Student: The site on this target, a polymerase beta nucleotidyltransferase domain-containing protein from Pseudomonadota, has a prominent tryptophan on one helix, and a nanobody sits against it.

The target is: MELQLVRDVFESEPDLELAILIGSRQRGTATPASDWDFAIQWARYLGFAETLAATERLRHRLAKGLDVAPARIDLIDLAAARLAIRAVVAEEGRLLKGDGTRAWSHFLTRTWRELEDWAWESEHAA

The starting nanobody is: EVQLVESGGGLVQAGGSLRLSCAASGFTVSGKSATWYRQAPGKEREWVAAIYGRGYTTYADSVKGRFTISRDNSKNTVYLQMNSLKPEDTAVYYCNVITVGSSLELEGYWGQGTQVTVSS

Structure prediction before any mutation:
């Protein structure tokens, strides 16, 4: 039920390309008190200010649908996320929006390529 | 203690098959990306195949259709099935696994390698 509400909110956001569940709720270790952690990707045509506004609107819409305080919703913008966070999303994230588009496969491919580069550089940096 | 141990290498005639194993201890391979590399004498280490946490696999062009990477979570082991082996596949094969620590830092683990020799 809760996950379907979340999917419906994400599907109603026309500029949202990807939405991925991560954290304790994806791992199956959540309690009712646990935060909701999502990774998101907005369409590239949105500018920085529009992205900030859209993210705050989305946070409040999710909070309203889930009947929790907005502070309980953590949204991670993949465009600004560090590699380690992107790796977690790629490895264990549950895709809630973006299935059937190339956005998800492009994100995965870029992230894996960067991880391979990182491992190679770390081995040879000593 | 974290370890990766490769095994299954050996001497085989061209056209033969080998299955390499990369056994992990101290962490789980489930949900992690794992990569096989190989290095022939005097050459740089070459990427061969990867399996990602979601089960996607990718292969170097030189091994597509001949090699298959897989993961068995119950044995905490990653495999590389190598079929139709050629002399140019001769190399030391290394397994690499990348994890994310509790502090959200990347950690890379490498095994010591296992020798594969393909005679013509």
């Amino acid at each position: 039920m809760e996950l379907q509400l979340v999917r419906d909110v994400f599907e109603s956001e026309p500029d949202l390309e990807l939405a991925i569940l991560i954290g304790s709720r994806q791992r199956g270790t959540a309690t009712p008190a646990s935060d909701w952690d999502f990774a998101i990707q907005w369409a590239r045509y949105l500018g920085f200010a529009e992205t900030l506004a859209a993210t705050e609107r989305l946070r409040h819409r999710l909070a309203k649908g889930l009947d929790v305080a907005p502070a309980r919703i953590d949204l991670i913008d993949l465009a600004a996320a560090r590699l380690a966070i992107r790796a977690v999303v790629a490895e264990e994230g549950r895709l809630l929006k973006g299935d059937g588009t190339r956005a998800w496969s492009h994100f995965l491919t870029r992230t894996w390529r960067e991880l391979e580069d990182w491992a190679w550089e770390s081995e040879h940096a000593a | 203690e974290v370890q990766l141990v490769e095994s299954g290498g050996g001497l085989v005639q061209a056209g033969g098959s080998l299955r390499l194993s990369c056994a992990a201890s101290g962490f789980t391979v489930s949900g992690k990306s794992a990569t096989w590399y190989r290095q022939a004498p005097g050459k740089e280490r070459e990427w061969v195949a990867a399996i990602y946490g979601r089960g996607y696999t990718t292969y170097a062009d030189s091994v597509k259709g001949r090699f298959t990477i897989s993961r068995d979570n119950s044995k905490n082991t990653v495999y590389l099935q190598m079929n139709s082996l050629k002399p140019e596949d001769t190399a030391v094969y290394y397994c690499n696994v990348i994890t994310v620590g509790s502090s959200l830092e990347l950690e890379g683990y490498w095994g010591q390698g296992t020798q594969v020799t393909v005679s013509s």

How does the binder meet that tryptophan?

Tutor: It is target W112, and binder S33 and Y52 rest against it. Numbering is sequential along each chain, with no antibody scheme. Every structure and outcome here comes from prediction, and nothing is measured. Each candidate is compared with the template, the best design so far.

Student: Could R54Y, in CDR2, cost the binder some of its grip?

Tutor: Yes, the predicted grip loosens sharply. Binder R54 hydrogen-bonds to the backbone of target G93 and lies against W104 and L108. With tyrosine there is no reliable pose, so the cause is unclear, though this template may depend on arginine's flexible reach.

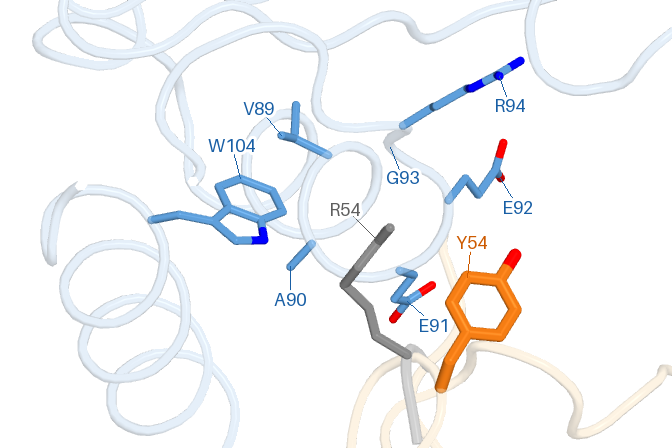
R54Y near target G93 and W104, with the old side chain gray, the new one orange and target residues blue. The close-ups each come from a single predicted structure, whose polar contacts are dashed; the discussion ignores those that don't recur across predictions.

Student: Does Y52F, also in CDR2, reduce affinity?

Tutor: Yes, predicted affinity falls steeply. Binder Y52 both leans on target W112 and hydrogen-bonds to E116, whereas the phenylalanine candidate has no dependable placement. Only a hydroxyl is removed, which suggests that the bond to E116 matters.

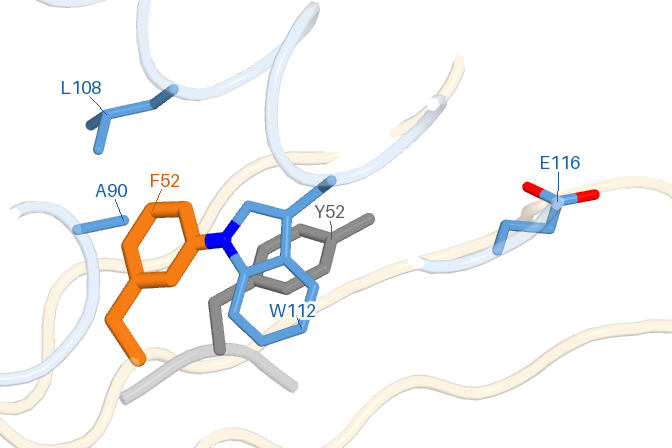
Y52F beside target W112 and E116.

Student: True or false: Y52W changes binding very little.

Tutor: False; modelled binding deteriorates greatly, again without a trustworthy pose. Tryptophan can donate a hydrogen bond, but its bulk and geometry probably keep it from serving target W112 and E116 as tyrosine does.

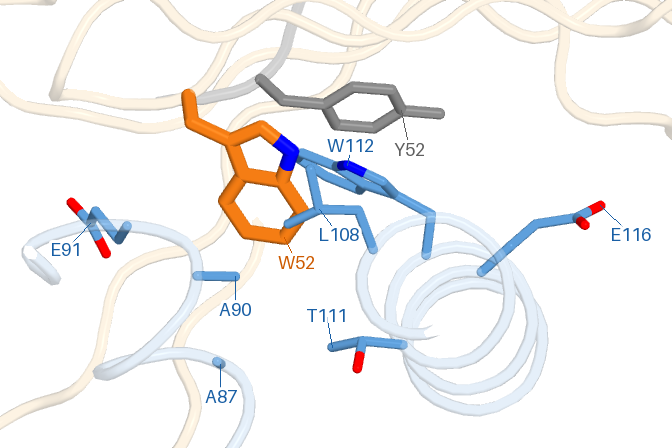
Y52W among target L108, W112 and E116.

Student: Compare the CDR2 candidate Y56F with the template. Which binds more tightly?

Tutor: Neither; the predictions look equivalent. Binder Y56 has no consistent target contact, while F56 reaches W112. That contact brings no evident benefit, so tyrosine stays.

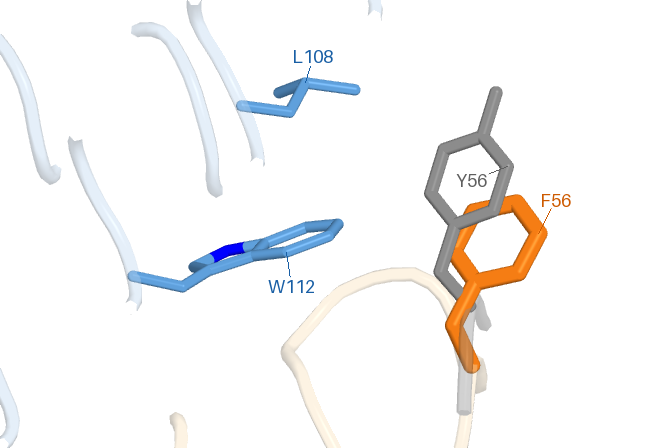
Y56F near target L108 and W112.

Student: Were the binder to carry Y52N, how would it fare?

Tutor: Likely worse than the template. Asparagine still touches target W112, but trades the E116 hydrogen bond for one to the A90 backbone. Binder W47 gains contact with T109, binder A50 with W112, and binder G53 forms a backbone bond with E91, while R54 loses its bond to G93. The rearrangement apparently cannot replace what tyrosine supplies.

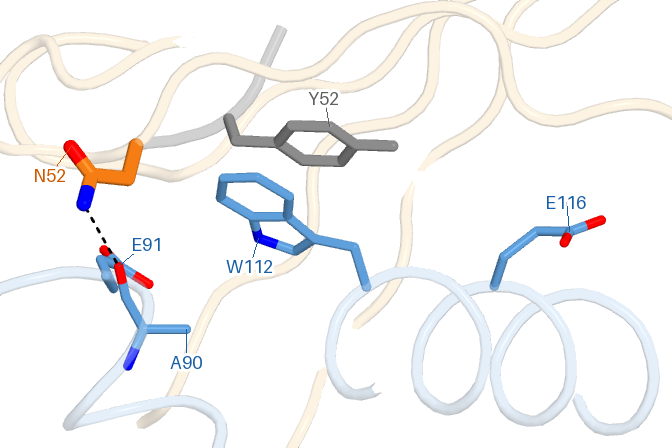
Y52N with target A90, W112 and E116.

Student: Could L104Y, in CDR3, loosen the grip?

Tutor: No, the computed grip stays about as before. Binder L104 only grazes target A84 and I85. Tyrosine settles against I85 and V88 and makes a backbone hydrogen bond with R82. Extra contact does not necessarily mean a better design, and leucine is kept.

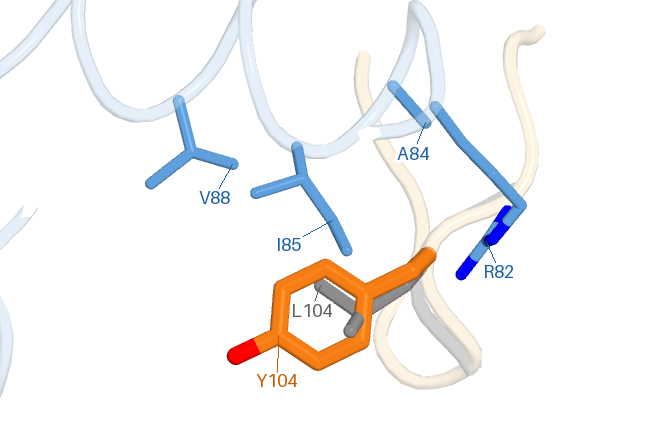
L104Y beside target R82, I85 and V88.

Student: Does I98D, in the same loop, lower affinity?

Tutor: Yes, it is predicted to drop heavily. Binder I98 nestles against target L115 and A119, and the aspartate candidate finds no convincing pose. Burying a charge on that nonpolar patch, close to the acidic E116, is probably costly.

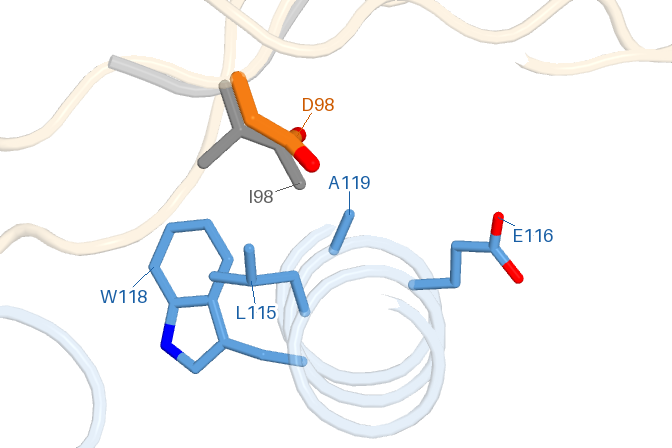
I98D laid onto the earlier design's pose, near target L115, E116 and A119.

Student: True or false: V100M, also in CDR3, makes little difference.

Tutor: False; predicted binding is far poorer. Binder V100 sits against target V88, and with methionine the complex cannot be placed reliably. Both side chains are hydrophobic, so the trouble may be length or shape.

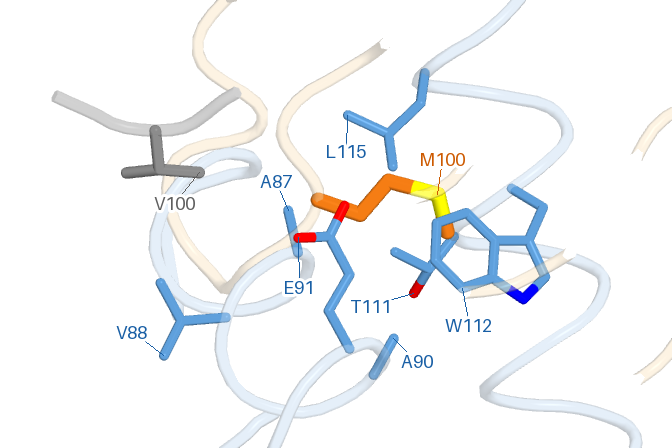
V100M laid onto the earlier design's pose, near target V88 and L115.

Student: Which binds more tightly, the template or G31S in CDR1?

Tutor: The G31S candidate, by prediction. Binder G31 only brushes target E91, whereas serine makes fuller contact, and neighbouring K32 now meets E91 too. A small side chain may fill the gap and steady the loop. G31S joins the template.

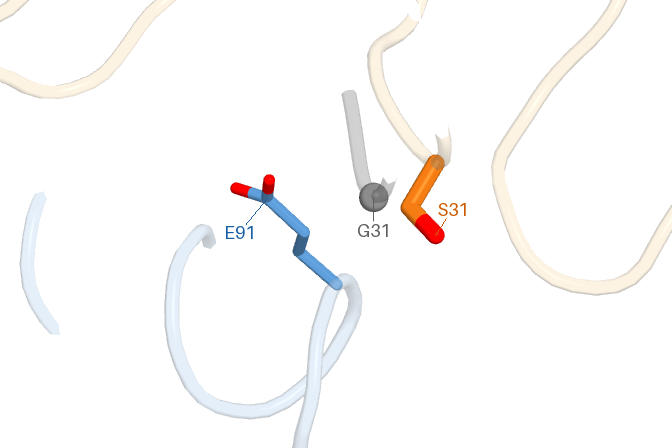
G31S beside target E91.

Student: How would the binder fare with G53N, in CDR2?

Tutor: Likely worse than the template. Binder G53 lightly touches target W112. Asparagine contacts E91 and hydrogen-bonds to the backbones of A90 and E91, but binder R54 loses the bond it makes in this template to the V89 backbone. The loop may need glycine's small size or flexibility.

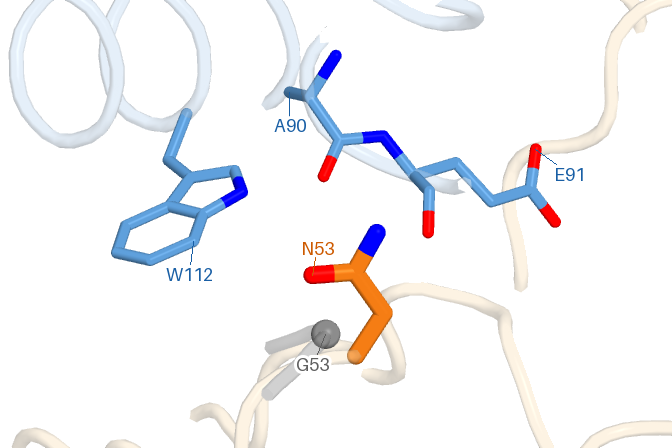
G53N near target A90, E91 and W112.

Student: Could R54Y cost some grip on the template carrying S31?

Tutor: No, the modelled grip tightens. Here binder R54 bonds to the backbones of target V89, A90 and G93 and touches L108. Tyrosine keeps the G93 bond and lies against both W104 and L108, a nonpolar surface that plausibly suits a ring. Only G31S separates this from the earlier attempt, so the effect appears to depend on background, though the contacts don't show why. R54Y is carried forward.

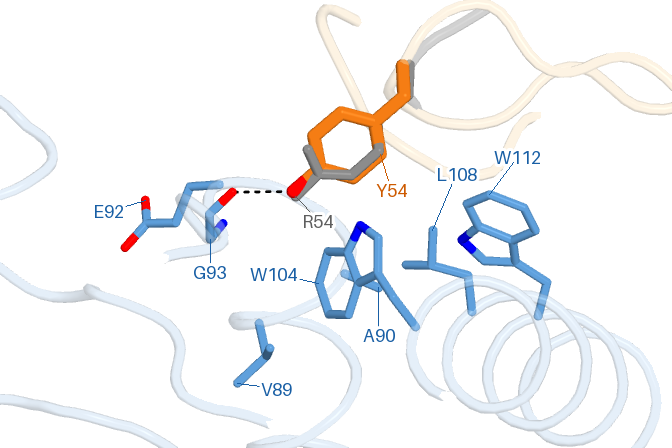
R54Y with target G93, W104 and L108.

Student: Does S103G, in CDR3, reduce affinity?

Tutor: No, predicted affinity seems steady. Neither residue holds a lasting contact with the target. Binder Y54 picks up a bond to the target V89 backbone, without apparent benefit, and serine remains.

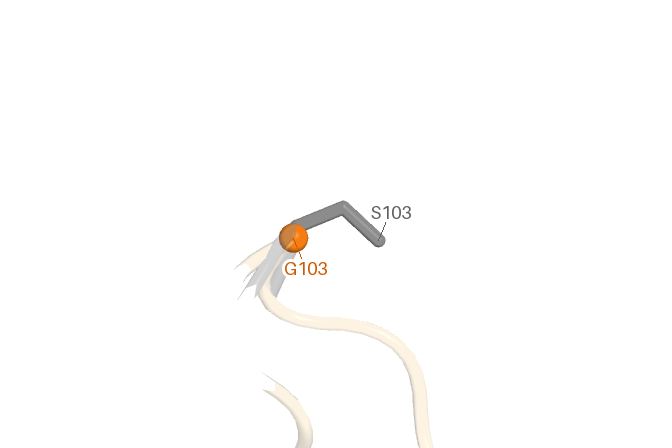
S103G, with no target residue close enough to be drawn.

Student: True or false: N96Y, at the base of CDR3, hardly alters binding.

Tutor: False; computed binding suffers badly. Binder N96 just skims target A119, and tyrosine leaves no credible pose. A light contact need not mean spare room, and the ring may crowd the helix or the binder's own side chains.

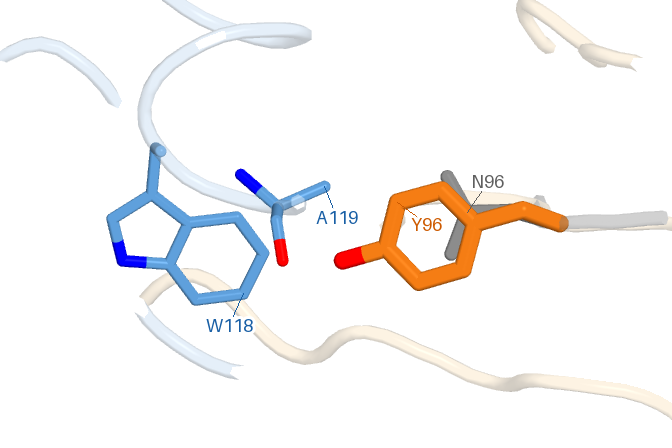
N96Y laid onto the earlier design's pose, near target W118 and A119.

Student: Compare E107A, in CDR3, with the template. Which holds on better?

Tutor: The template, by a wide predicted margin. Glutamate and alanine at binder position 107 both make only glancing contact with target W118, so the contacts don't explain the loss.

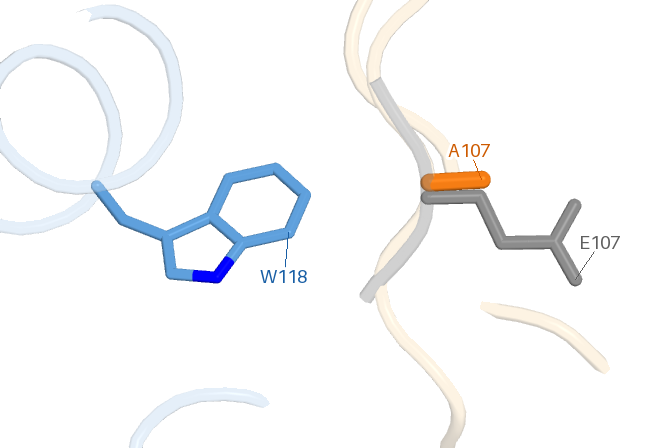
E107A beside target W118.

Student: Were the binder to carry Y54G, what would be expected?

Tutor: Likely much worse binding. The bond to target G93 and the contacts with W104 and L108 vanish, leaving a faint touch on E91. Binder Y52 also loses its packing against E116, and I98 against W118. The side chain at 54 seems to help seat the wider interface.

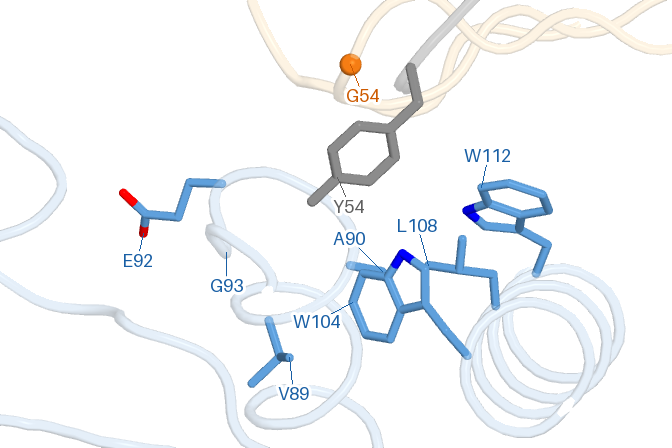
Y54G near target G93, W104 and L108.

Student: Could Y56V weaken the grip?

Tutor: No, the predicted grip strengthens. In this template binder Y56 contacts target W112. Valine does too, and binder T35 gains a hydrogen bond to E116. The compact side chain may let the binder settle more snugly. Y56V enters the template.

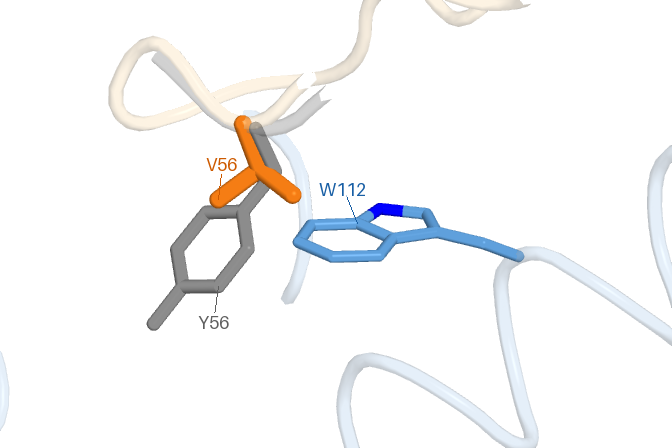
Y56V against target W112.

Student: Does V56F reduce affinity?

Tutor: Yes, modelled affinity decreases. Both residues touch target W112, so the contacts alone don't separate them. Since phenylalanine and tyrosine look alike in the earlier comparison and valine beats each, the position seems to prefer something smaller than a ring.

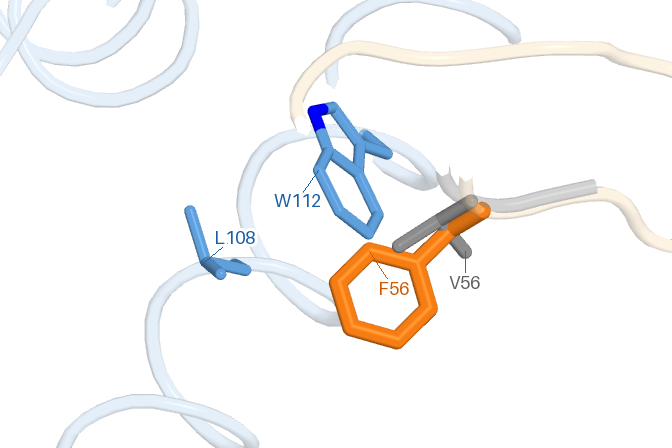
V56F near target L108 and W112.

Student: True or false: on the template carrying V56, S103G changes binding very little.

Tutor: True, according to the prediction. Binder position 103 again has no stable target contact with either residue, and the template keeps serine.

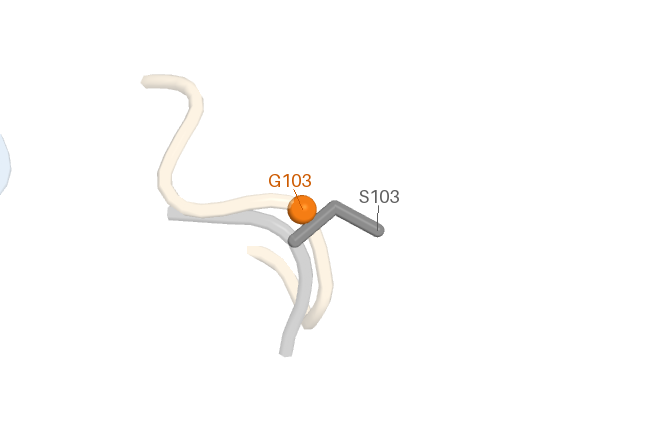
S103G, with no target residue near enough to appear.

Student: Which design comes out best overall?

Tutor: The one with G31S, R54Y and Y56V. It is predicted to bind far better than the starting nanobody, and its modelled interface is confident.

Its sequence is: EVQLVESGGGLVQAGGSLRLSCAASGFTVSSKSATWYRQAPGKEREWVAAIYGYGVTTYADSVKGRFTISRDNSKNTVYLQMNSLKPEDTAVYYCNVITVGSSLELEGYWGQGTQVTVSS

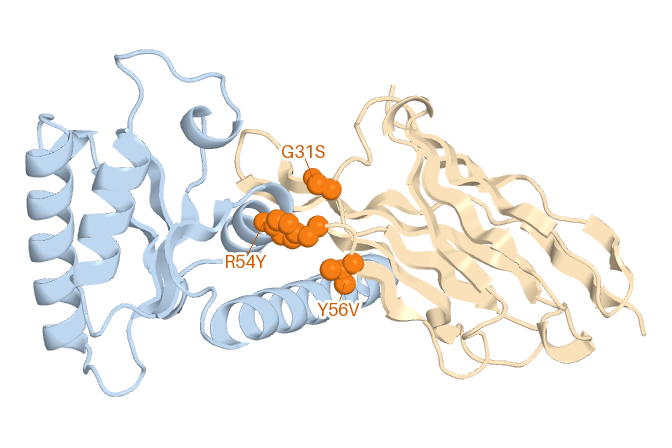
The whole final complex, with the target pale blue, the binder pale orange and side chains that differ from the start as orange spheres.

Student: So what does this target want from a binder?

Tutor: The predictions favor nonpolar contact along its helices, with well-placed hydrogen bonds. At the centre, binder Y52 supplies a ring for target W112 and a hydroxyl for E116, which binder T35 and W47 also bond. Compact V56 shares W112. Binder Y54 covers target W104 and L108 and bonds to the G93 backbone, but is favored only with S31 present. That small serine, along with K32, meets target E91.

In CDR3, the favored design has branched hydrophobic side chains: I98 against target L115, W118 and A119, V100 against V88, and L106 against L83, A84, L115 and W118. The framework contributes too, although no candidate varies those contacts. Binder Y37 and R45 meet target W120, and target E123 contacts binder W110 and forms a salt bridge with R45.

On the binder, the predictions argue against replacing Y52, putting a negative charge at 98, enlarging G53, N96 or V100, stripping the side chain from 54, using a ring at 56, or trimming E107 to alanine. Positions 103 and 104 tolerate the mutations tried, but offer no predicted gain.